# Mutating an antibody Fv against a Caulobacter DUF1842 protein

The target is a DUF1842 domain-containing protein from Caulobacter, possibly just one domain of it.

Target sequence: MTAEVGTLHTQKTASDVLGLYFVKAVVGNAGTPGAPLVNLALSVQAASGHVAGIAEITQAVPGGNHRFPVTGQIYQTGFGPNHQLVSLQGEFVYSVPPPAIGSFLANFTAALSVDQQWNGSGGFNYVTTHVENVPVKNIA

Starting antibody Fv: VH: DVHLQESGPGLVKPSQSLSLTCYVTGYSITSGDYWTWIRQFPGNKLEWMGYIFLNGGTSYNPSLKNRISITRDTSKNQFFLKLNSVTAEDTASYYCAAGGTLNGELVQYWGQGTTLTVSS VL: QIVLTQSPAIMSASPGEKVTLTCSASSTVSTSYLYWYQQKPGSSPKLWIYSTSTLASGVPARFSGSGSGTSYSLTISSLEAEDGASYFCHQGSSNPGTFGGGTKLEIK

Predicted structure:
Amino acid sequence: MTAEVGTLHTQKTASDVLGLYFVKAVVGNAGTPGAPLVNLALSVQAASGHVAGIAEITQAVPGGNHRFPVTGQIYQTGFGPNHQLVSLQGEFVYSVPPPAIGSFLANFTAALSVDQQWNGSGGFNYVTTHVENVPVKNIA
Amino acid sequence: DVHLQESGPGLVKPSQSLSLTCYVTGYSITSGDYWTWIRQFPGNKLEWMGYIFLNGGTSYNPSLKNRISITRDTSKNQFFLKLNSVTAEDTASYYCAAGGTLNGELVQYWGQGTTLTVSS
Amino acid sequence: QIVLTQSPAIMSASPGEKVTLTCSASSTVSTSYLYWYQQKPGSSPKLWIYSTSTLASGVPARFSGSGSGTSYSLTISSLEAEDGASYFCHQGSSNPGTFGGGTKLEIK
Repeated sequence: MTAEVGTLHTQKTASDVLGLYFVKAVVGNAGTPGAPLVNLALSVQAASGHVAGIAEITQAVPGGNHRFPVTGQIYQTGFGPNHQLVSLQGEFVYSVPPPAIGSFLANFTAALSVDQQWNGSGGFNYVTTHVENVPVKNIA
Repeated sequence: DVHLQESGPGLVKPSQSLSLTCYVTGYSITSGDYWTWIRQFPGNKLEWMGYIFLNGGTSYNPSLKNRISITRDTSKNQFFLKLNSVTAEDTASYYCAAGGTLNGELVQYWGQGTTLTVSS
Repeated sequence: QIVLTQSPAIMSASPGEKVTLTCSASSTVSTSYLYWYQQKPGSSPKLWIYSTSTLASGVPARFSGSGSGTSYSLTISSLEAEDGASYFCHQGSSNPGTFGGGTKLEIK
């Protein structure tokens, strides 16, 4: 009877109190050839709003594929439609495509506005690519 | 300390556009959060108008479709409201506001509001 | 759009009384996105309660919020003179987010 709200129980009540869930989503115009896409696999701590996981950028150009960890935060604002605001940040080593030589540490940022099912819209930046107002679609 | 302050013309003629500026100090508008416009009509009714967030995306109240635009100038740390084709029904106090989670709590900042009258 | 109804528009009560303000929604609102605002004359609205029952920072413990579905309330367990204000409910479950018309609480 004294089952603590714990991480190992599969009971519906315990899971609800744990507030940990997993999300897979795609950010980008998936139907547009050549468009950059960000594939997200995230764990979310609902009580704190902390987010952590893996992002994978795919784009059919040289240097357009990257996989790296991200961290972030879910916000509420208290006004208007309260889709979840999600802010993500990550870093990765970018190797300049041939014929150029070199590499540098590149930043990734994303901002998403999604509903409880993680569908909505957002944008992201990686290297010199800036993308705004693209769909976010849950794929899990 | 984060501070928001609205500035605008106070009076606009019908059919013209109203334009308001929110000046933000003590926090970068590129560092997160939704940047929001809310208005309060005579009689105290509140209406959420729209917001702009850190990647430049916007969301608008459908009742204002095709009349509203929210933009930002990150180099000046300001964001803006433009409402086209105004009528007397757009007379209200206009607030800029922001909100987000800080240390697990929802925190908000509001400007003091500016009254805008639409009159011939 | 979801219509939020707050009745009565004006309510009077004396210090020490228990006061309950109600907010009725035209369709279901998520408890995560049901908010209460306090506004005093001459000031902007202040977030008072969020997620139905969580008090915003600095809000006295005599305030509480409850509800689910289409029926929500804000309760003051023992009214104090400083509690005189207008109180608005707000929902963010749908687009657009909407506010109730408010209840002005007057202290006798």

The site comprises a target loop running from Gln76 to His83 and neighbouring strands that include Ala111, Gly123 and Asn133. Numbering is sequential along each chain rather than by an antibody scheme. All structures and binding outcomes here come from computation, not measurement.

Each mutant is compared with the parent sequence, meaning the best design so far. The first parent has no reliably modelled binding pose.

## Mutant 1

Q: What do heavy-chain Y51F and G57D do in CDR-H2?

A: The pair is predicted to be deleterious. It removes a hydroxyl and adds a negative charge, but neither design has a reliable pose, so contacts cannot explain the result.

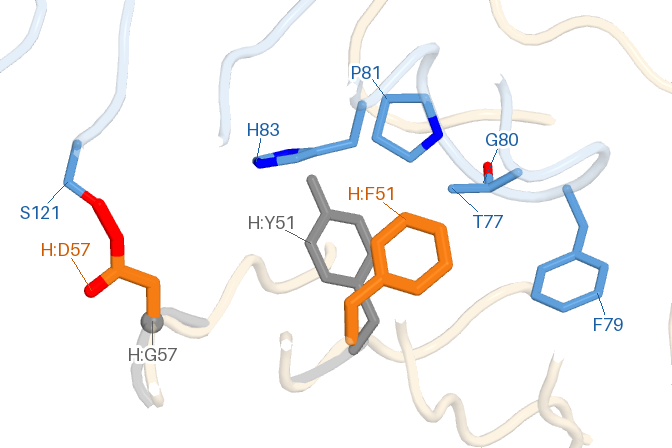
Heavy-chain Y51F and G57D near target Phe79, Pro81 and Ser121, with the old binder overlaid on the new pose (old side chains gray, new orange, target blue). In every panel, a dashed line is a polar contact in that particular model; the text counts only contacts that most of the models share.

## Mutant 2

Q: How does light-chain Y35E in CDR-L1 fare?

A: The predicted effect is negative. An aromatic ring gives way to a carboxylate, and the pose remains too uncertain to show why that matters.

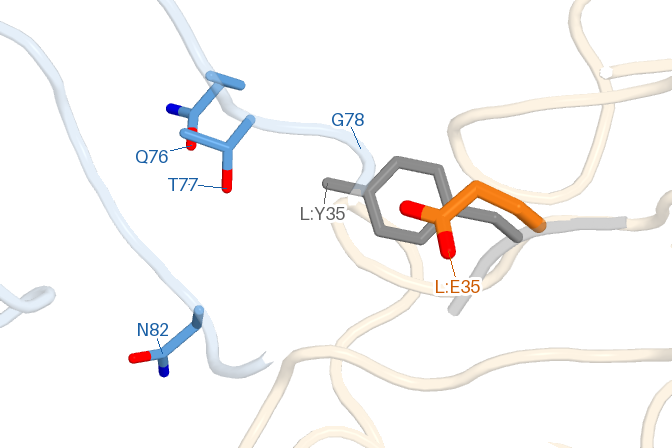
Light-chain Y35E with target Gln76, Thr77, Gly78 and Asn82.

## Mutant 3

Q: What about heavy-chain Y34L in CDR-H1 with light-chain G92H in CDR-L3?

A: Together they are expected to hurt. One side chain shrinks and the other grows, but with no dependable pose, neither can be blamed.

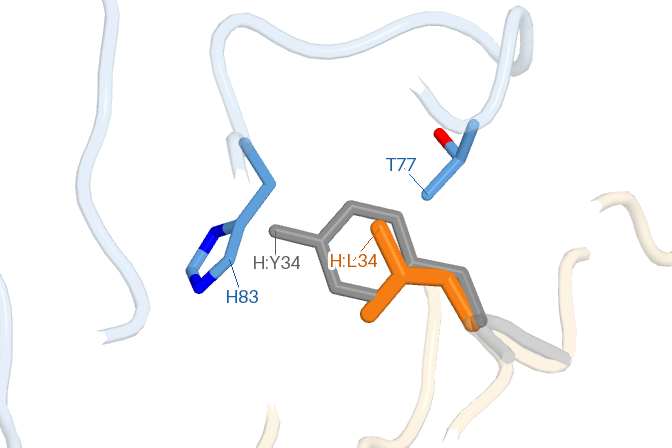
Heavy-chain Y34L with target Thr77 and His83, the old binder overlaid on the new pose.

## Mutant 4

Q: What follows from heavy-chain G99N in CDR-H3 and light-chain Y33G in CDR-L1?

A: This mutant is predicted to be damaging. One loop gains an amide and another loses a ring, while the binding mode stays unresolved.

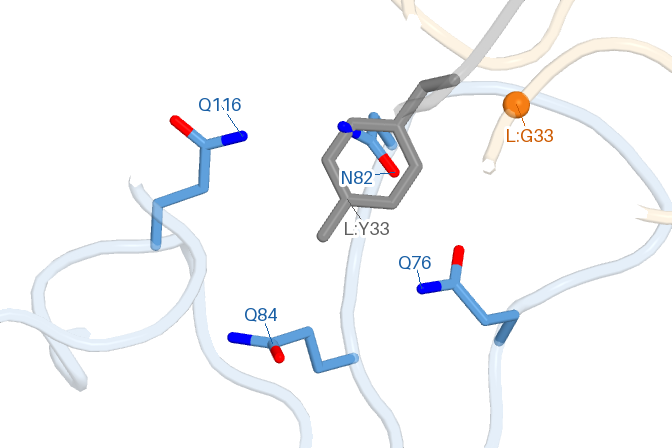
Light-chain Y33G with target Gln76, Asn82, Gln84 and Gln116.

## Mutant 5

Q: What do heavy-chain Y34V and G56L do?

A: They are predicted to be beneficial, and both enter the parent sequence. A credible pose now appears, with heavy-chain Val34 resting against target Thr77. In CDR-H2, Leu56 lies on target Ala110, Ala111 and Gly123, and forms a backbone-to-backbone hydrogen bond with target Asn133.

Such small target residues leave a flat, largely nonpolar surface that leucine can plausibly cover. Since the mutations come together, neither earns sole credit.

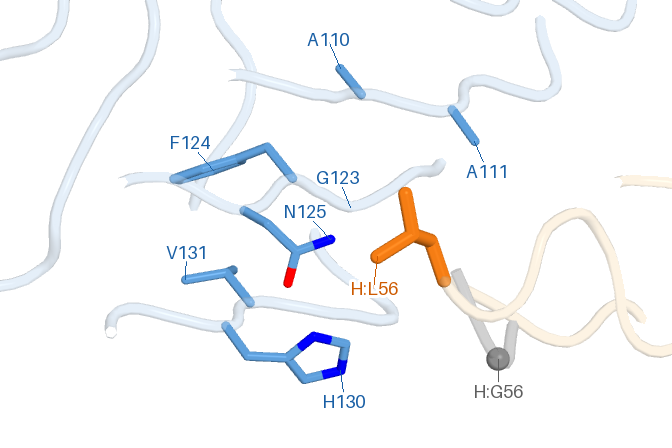
Heavy-chain G56L with target Ala110, Ala111, Gly123 and Phe124.

## Mutant 6

Q: What is the effect of heavy-chain G99L?

A: It is predicted to be strongly deleterious. Gly99 only grazes target Thr77 and Phe79, and with leucine the pose becomes unreliable. There may be little room for a side chain beside this target loop.

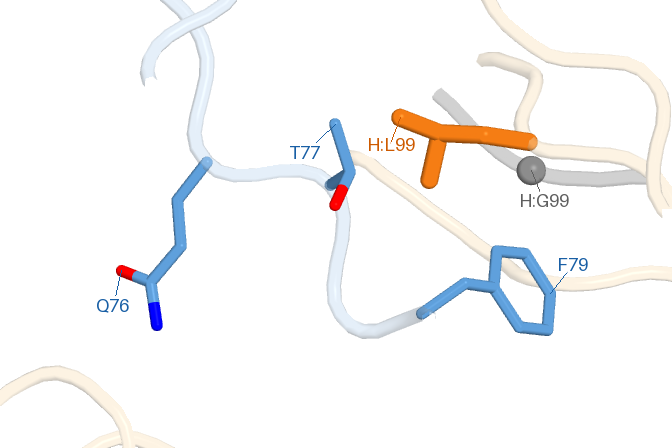
Heavy-chain G99L with target Gln76, Thr77 and Phe79.

## Mutant 7

Q: And heavy-chain G99S?

A: Serine is expected to hurt, though less than leucine. It contacts target Thr77 and hydrogen-bonds to its backbone. Elsewhere, heavy-chain Phe53 gains target Leu85, while heavy-chain Leu54 loses target Tyr75. The new bond brings no net benefit, perhaps because this position needs glycine's small size or flexibility.

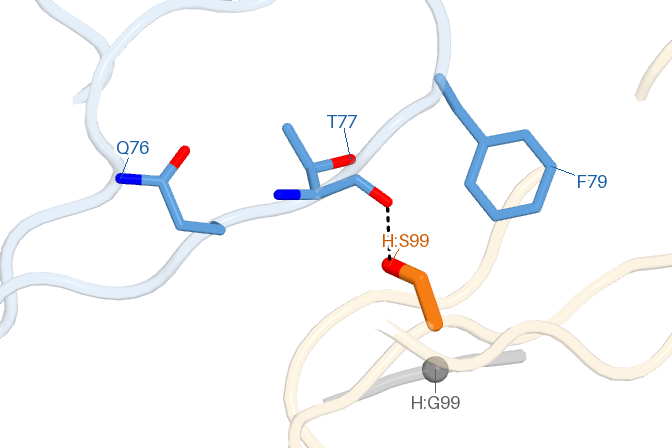
Heavy-chain G99S with target Gln76, Thr77 and Phe79.

## Mutant 8

Q: How do light-chain Y33S and Y35H fare together?

A: The predicted effect is strongly negative. In the parent sequence, Tyr33 lies against target Gln76, Asn82 and His83 and hydrogen-bonds to the His83 backbone. Tyr35 covers target Gln76 and Gly78 and hydrogen-bonds to Gln76. The mutant has no trustworthy pose, suggesting that the shorter replacements cannot supply this mix of ring surface and polar reach.

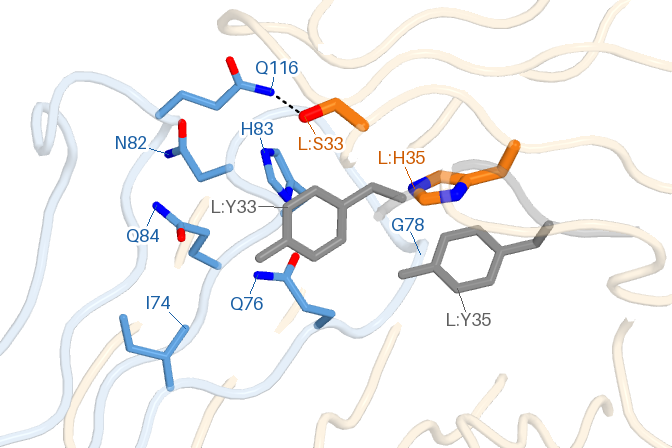
Light-chain Y33S and Y35H with target Gln76, Gly78, Asn82 and His83.

## Mutant 9

Q: What happens with heavy-chain Y51L and light-chain Y50Q?

A: The combination is predicted to be highly damaging. Heavy-chain Tyr51 hydrogen-bonds to the backbone of target Pro81, whereas the light-chain framework residue Tyr50 only brushes target Gln76. Replacing both rings leaves the pose uncertain, and their separate contributions are unknown.

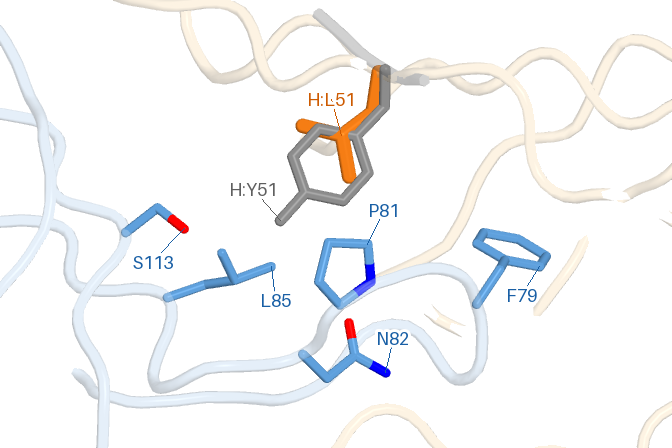
Heavy-chain Y51L with target Phe79, Pro81, Leu85 and Ser113.

## Mutant 10

Q: What does light-chain G97L do in CDR-L3?

A: It is expected to hurt badly. Gly97 sits at the edge of contact with target Gly80 and Pro81, and leucine leaves no convincing pose. The added bulk probably crowds the tip of the target loop.

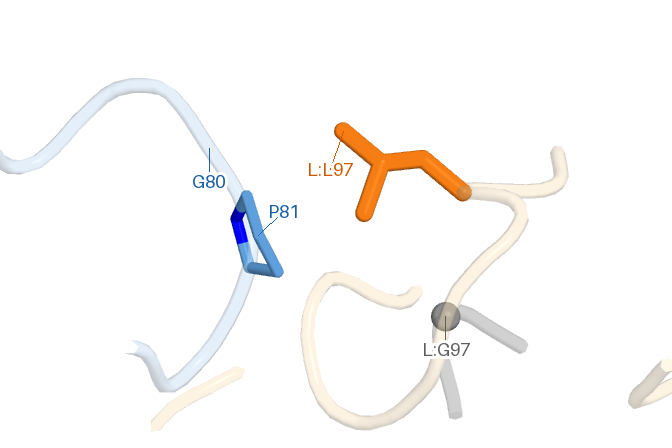
Light-chain G97L with target Gly80 and Pro81.

## Mutant 11

Q: How does light-chain G92H behave alone?

A: A large negative effect is predicted. Gly92 makes a backbone-to-backbone hydrogen bond with target Asn82, while the histidine mutant cannot be placed with confidence. A ring may obstruct the close approach that this bond requires.

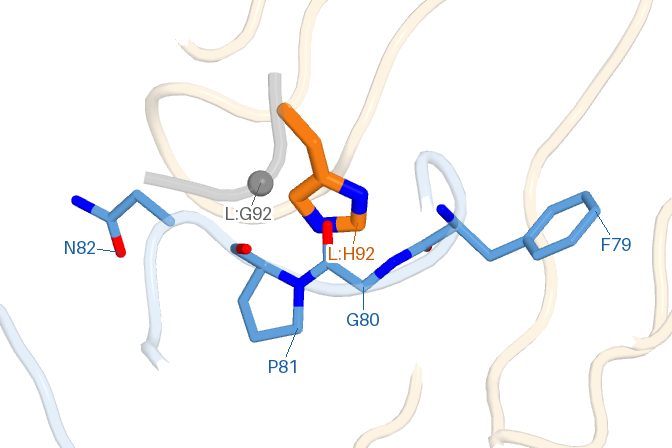
Light-chain G92H with target Phe79, Gly80, Pro81 and Asn82.

## Mutant 12

Q: What about heavy-chain N55D in CDR-H2?

A: It is predicted to be deleterious. Both asparagine and aspartate make only glancing contact with target His130 and Glu132, so contacts explain little. Repulsion between the new negative charge and Glu132 is one possibility.

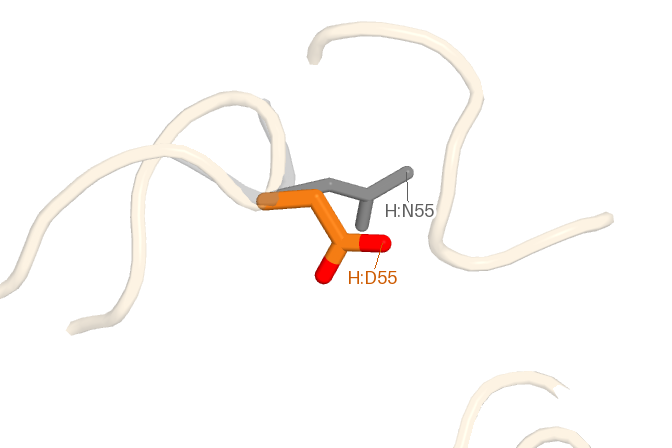
Heavy-chain N55D, with no target residue close enough to be drawn.

## Mutant 13

Q: What does light-chain Y33G do by itself?

A: This mutation is expected to hurt. Tyrosine's contacts with target Gln76, Asn82 and His83, hydrogen bond included, dwindle to a faint touch on Gln76. Heavy-chain Leu54 also loses target Tyr75, and heavy-chain Leu106 loses Gln76. The ring therefore seems to help seat both chains.

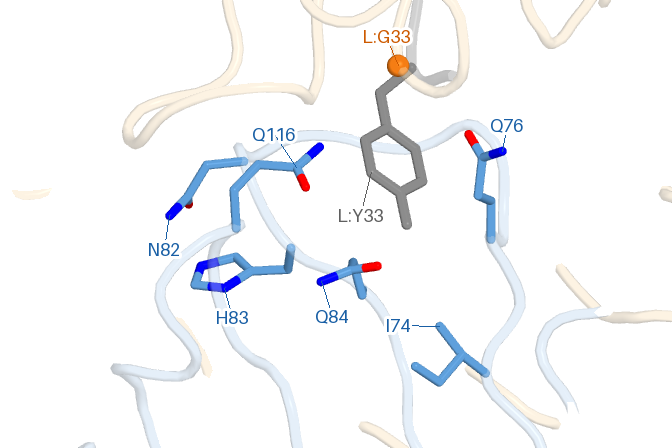
Light-chain Y33G with target Gln76, Asn82, His83 and Gln116.

## Mutant 14

Q: What is the result of light-chain S51A and S94A?

A: The pair is predicted to be damaging. Ser51 in CDR-L2 hydrogen-bonds to target Gln76, and Ser94 in CDR-L3 skims target Pro81. Without the two hydroxyls, the pose is doubtful. The missing bond may contribute, but neither mutation is tested alone.

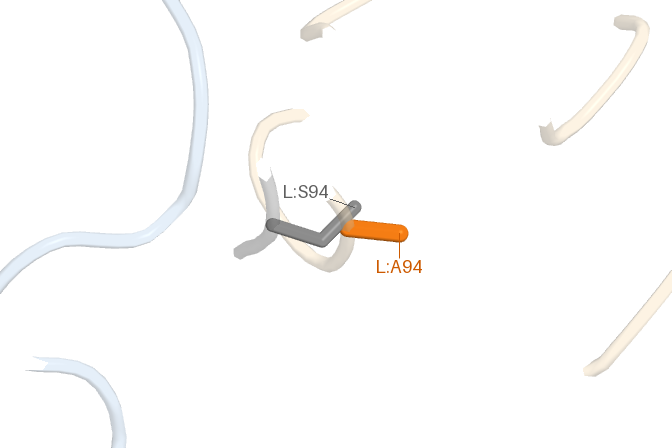
Light-chain S94A, with no target residue close enough to be drawn.

## Mutant 15

Q: How does heavy-chain Y51F fare with light-chain N95G?

A: The pair is predicted to be neutral and is not carried forward. Position 51 trades its hydrogen bond to the target Pro81 backbone for ring contact with target Phe79. In CDR-L3, Asn95 rests on Pro81, whereas glycine scarcely reaches target Pro81 and Asn82.

Light-chain His90 loses its bond to the target Gly80 backbone. Meanwhile, heavy-chain Val34 gains Phe79, and heavy-chain Phe53 and Leu54 gain target Leu85. New nonpolar contacts may offset the lost bonds.

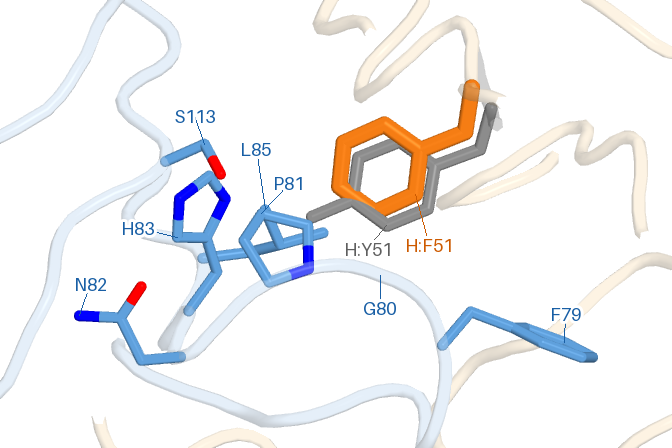
Heavy-chain Y51F with target Phe79, Pro81, Leu85 and Ser113.

## Mutant 16

Q: What do heavy-chain T101L and light-chain Y33N do?

A: Their predicted effect is negative. Leu101 in CDR-H3, like threonine, hardly reaches target Tyr75 and Gln76. Asn33 retains only marginal contact with target Gln76 and Asn82, losing tyrosine's hold on His83.

The pose shifts, and heavy-chain Leu54 and Leu106 lose target Tyr75 and Gln76, respectively. Heavy-chain Leu56 loses its backbone bond to target Asn133. The resemblance to Y33G suggests that the missing ring contributes.

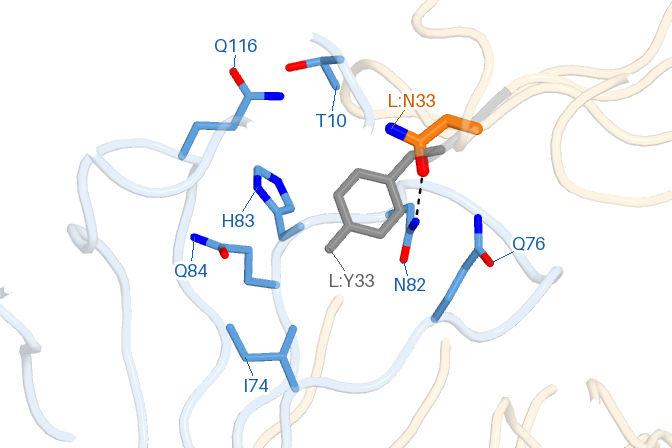
Light-chain Y33N with target Gln76, Asn82, His83 and Gln116.

## Mutant 17

Q: What is the effect of heavy-chain G57V?

A: It is predicted to be highly advantageous and joins the parent sequence. Glycine merely grazes target Asn133, but valine settles onto target Ala111, Ser121 and Gly122. Heavy-chain Phe53 exchanges target Ser113 for Tyr75, Leu85 and Val86. Heavy-chain Leu54 loses target Tyr75, and light-chain Ser51 loses its bond to target Gln76.

Valine probably extends the nonpolar cover begun by Leu56. Aspartate here, tried only alongside Y51F in the starting design, would be expected to suit that surface less well.

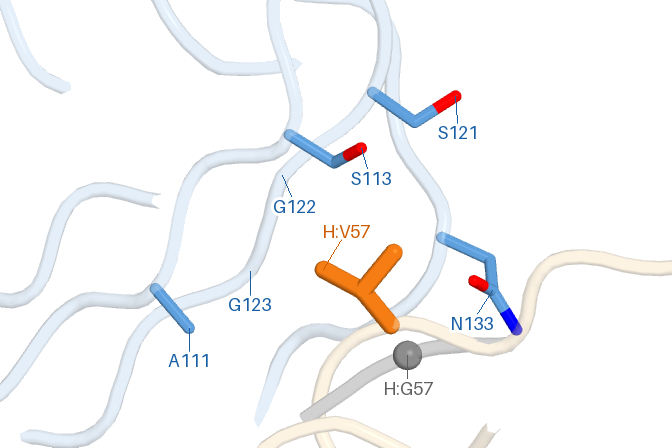
Heavy-chain G57V with target Ala111, Ser121, Gly122 and Gly123.

## The final design

The best design overall carries heavy-chain Y34V, G56L and G57V. It is predicted to bind far better than the start, although confidence in its modelled interface is only moderate.

Final sequence: VH: DVHLQESGPGLVKPSQSLSLTCYVTGYSITSGDVWTWIRQFPGNKLEWMGYIFLNLVTSYNPSLKNRISITRDTSKNQFFLKLNSVTAEDTASYYCAAGGTLNGELVQYWGQGTTLTVSS VL: QIVLTQSPAIMSASPGEKVTLTCSASSTVSTSYLYWYQQKPGSSPKLWIYSTSTLASGVPARFSGSGSGTSYSLTISSLEAEDGASYFCHQGSSNPGTFGGGTKLEIK

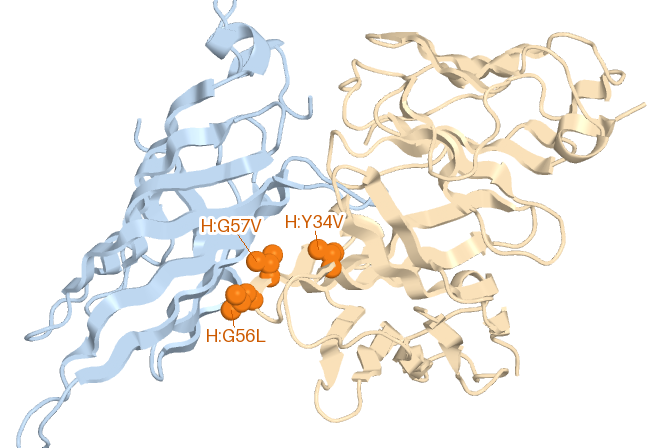
The final complex, with the target pale blue, the binder pale orange and side chains that differ from the start as orange spheres.

## What this target wants from a binder

On the target's strands, the predictions favor nonpolar side chains from CDR-H2. Heavy-chain Leu56 and Val57 cover the small residues around target Ala111 and Gly123, while heavy-chain Phe53 reaches target Tyr75 and Leu85. Backbone hydrogen bonds from heavy-chain Leu56 and Thr58 to target Asn133 secure the edge.

Around the target loop, they favor enclosure and polar partners. Target Phe79 nestles among heavy-chain Ile38, Ala97 and Trp110 and light-chain His90, and heavy-chain Val34 rests on target Thr77. Light-chain Tyr33 and Tyr35 supply rings and hydrogen bonds around target Gln76 and Asn82, with the clearest evidence for Tyr33.

The predictions disfavor replacing glycine at heavy-chain 99 or light-chain 92 and 97, especially with bulky residues. They also disfavor shrinking light-chain Tyr33 or putting aspartate at heavy-chain 55.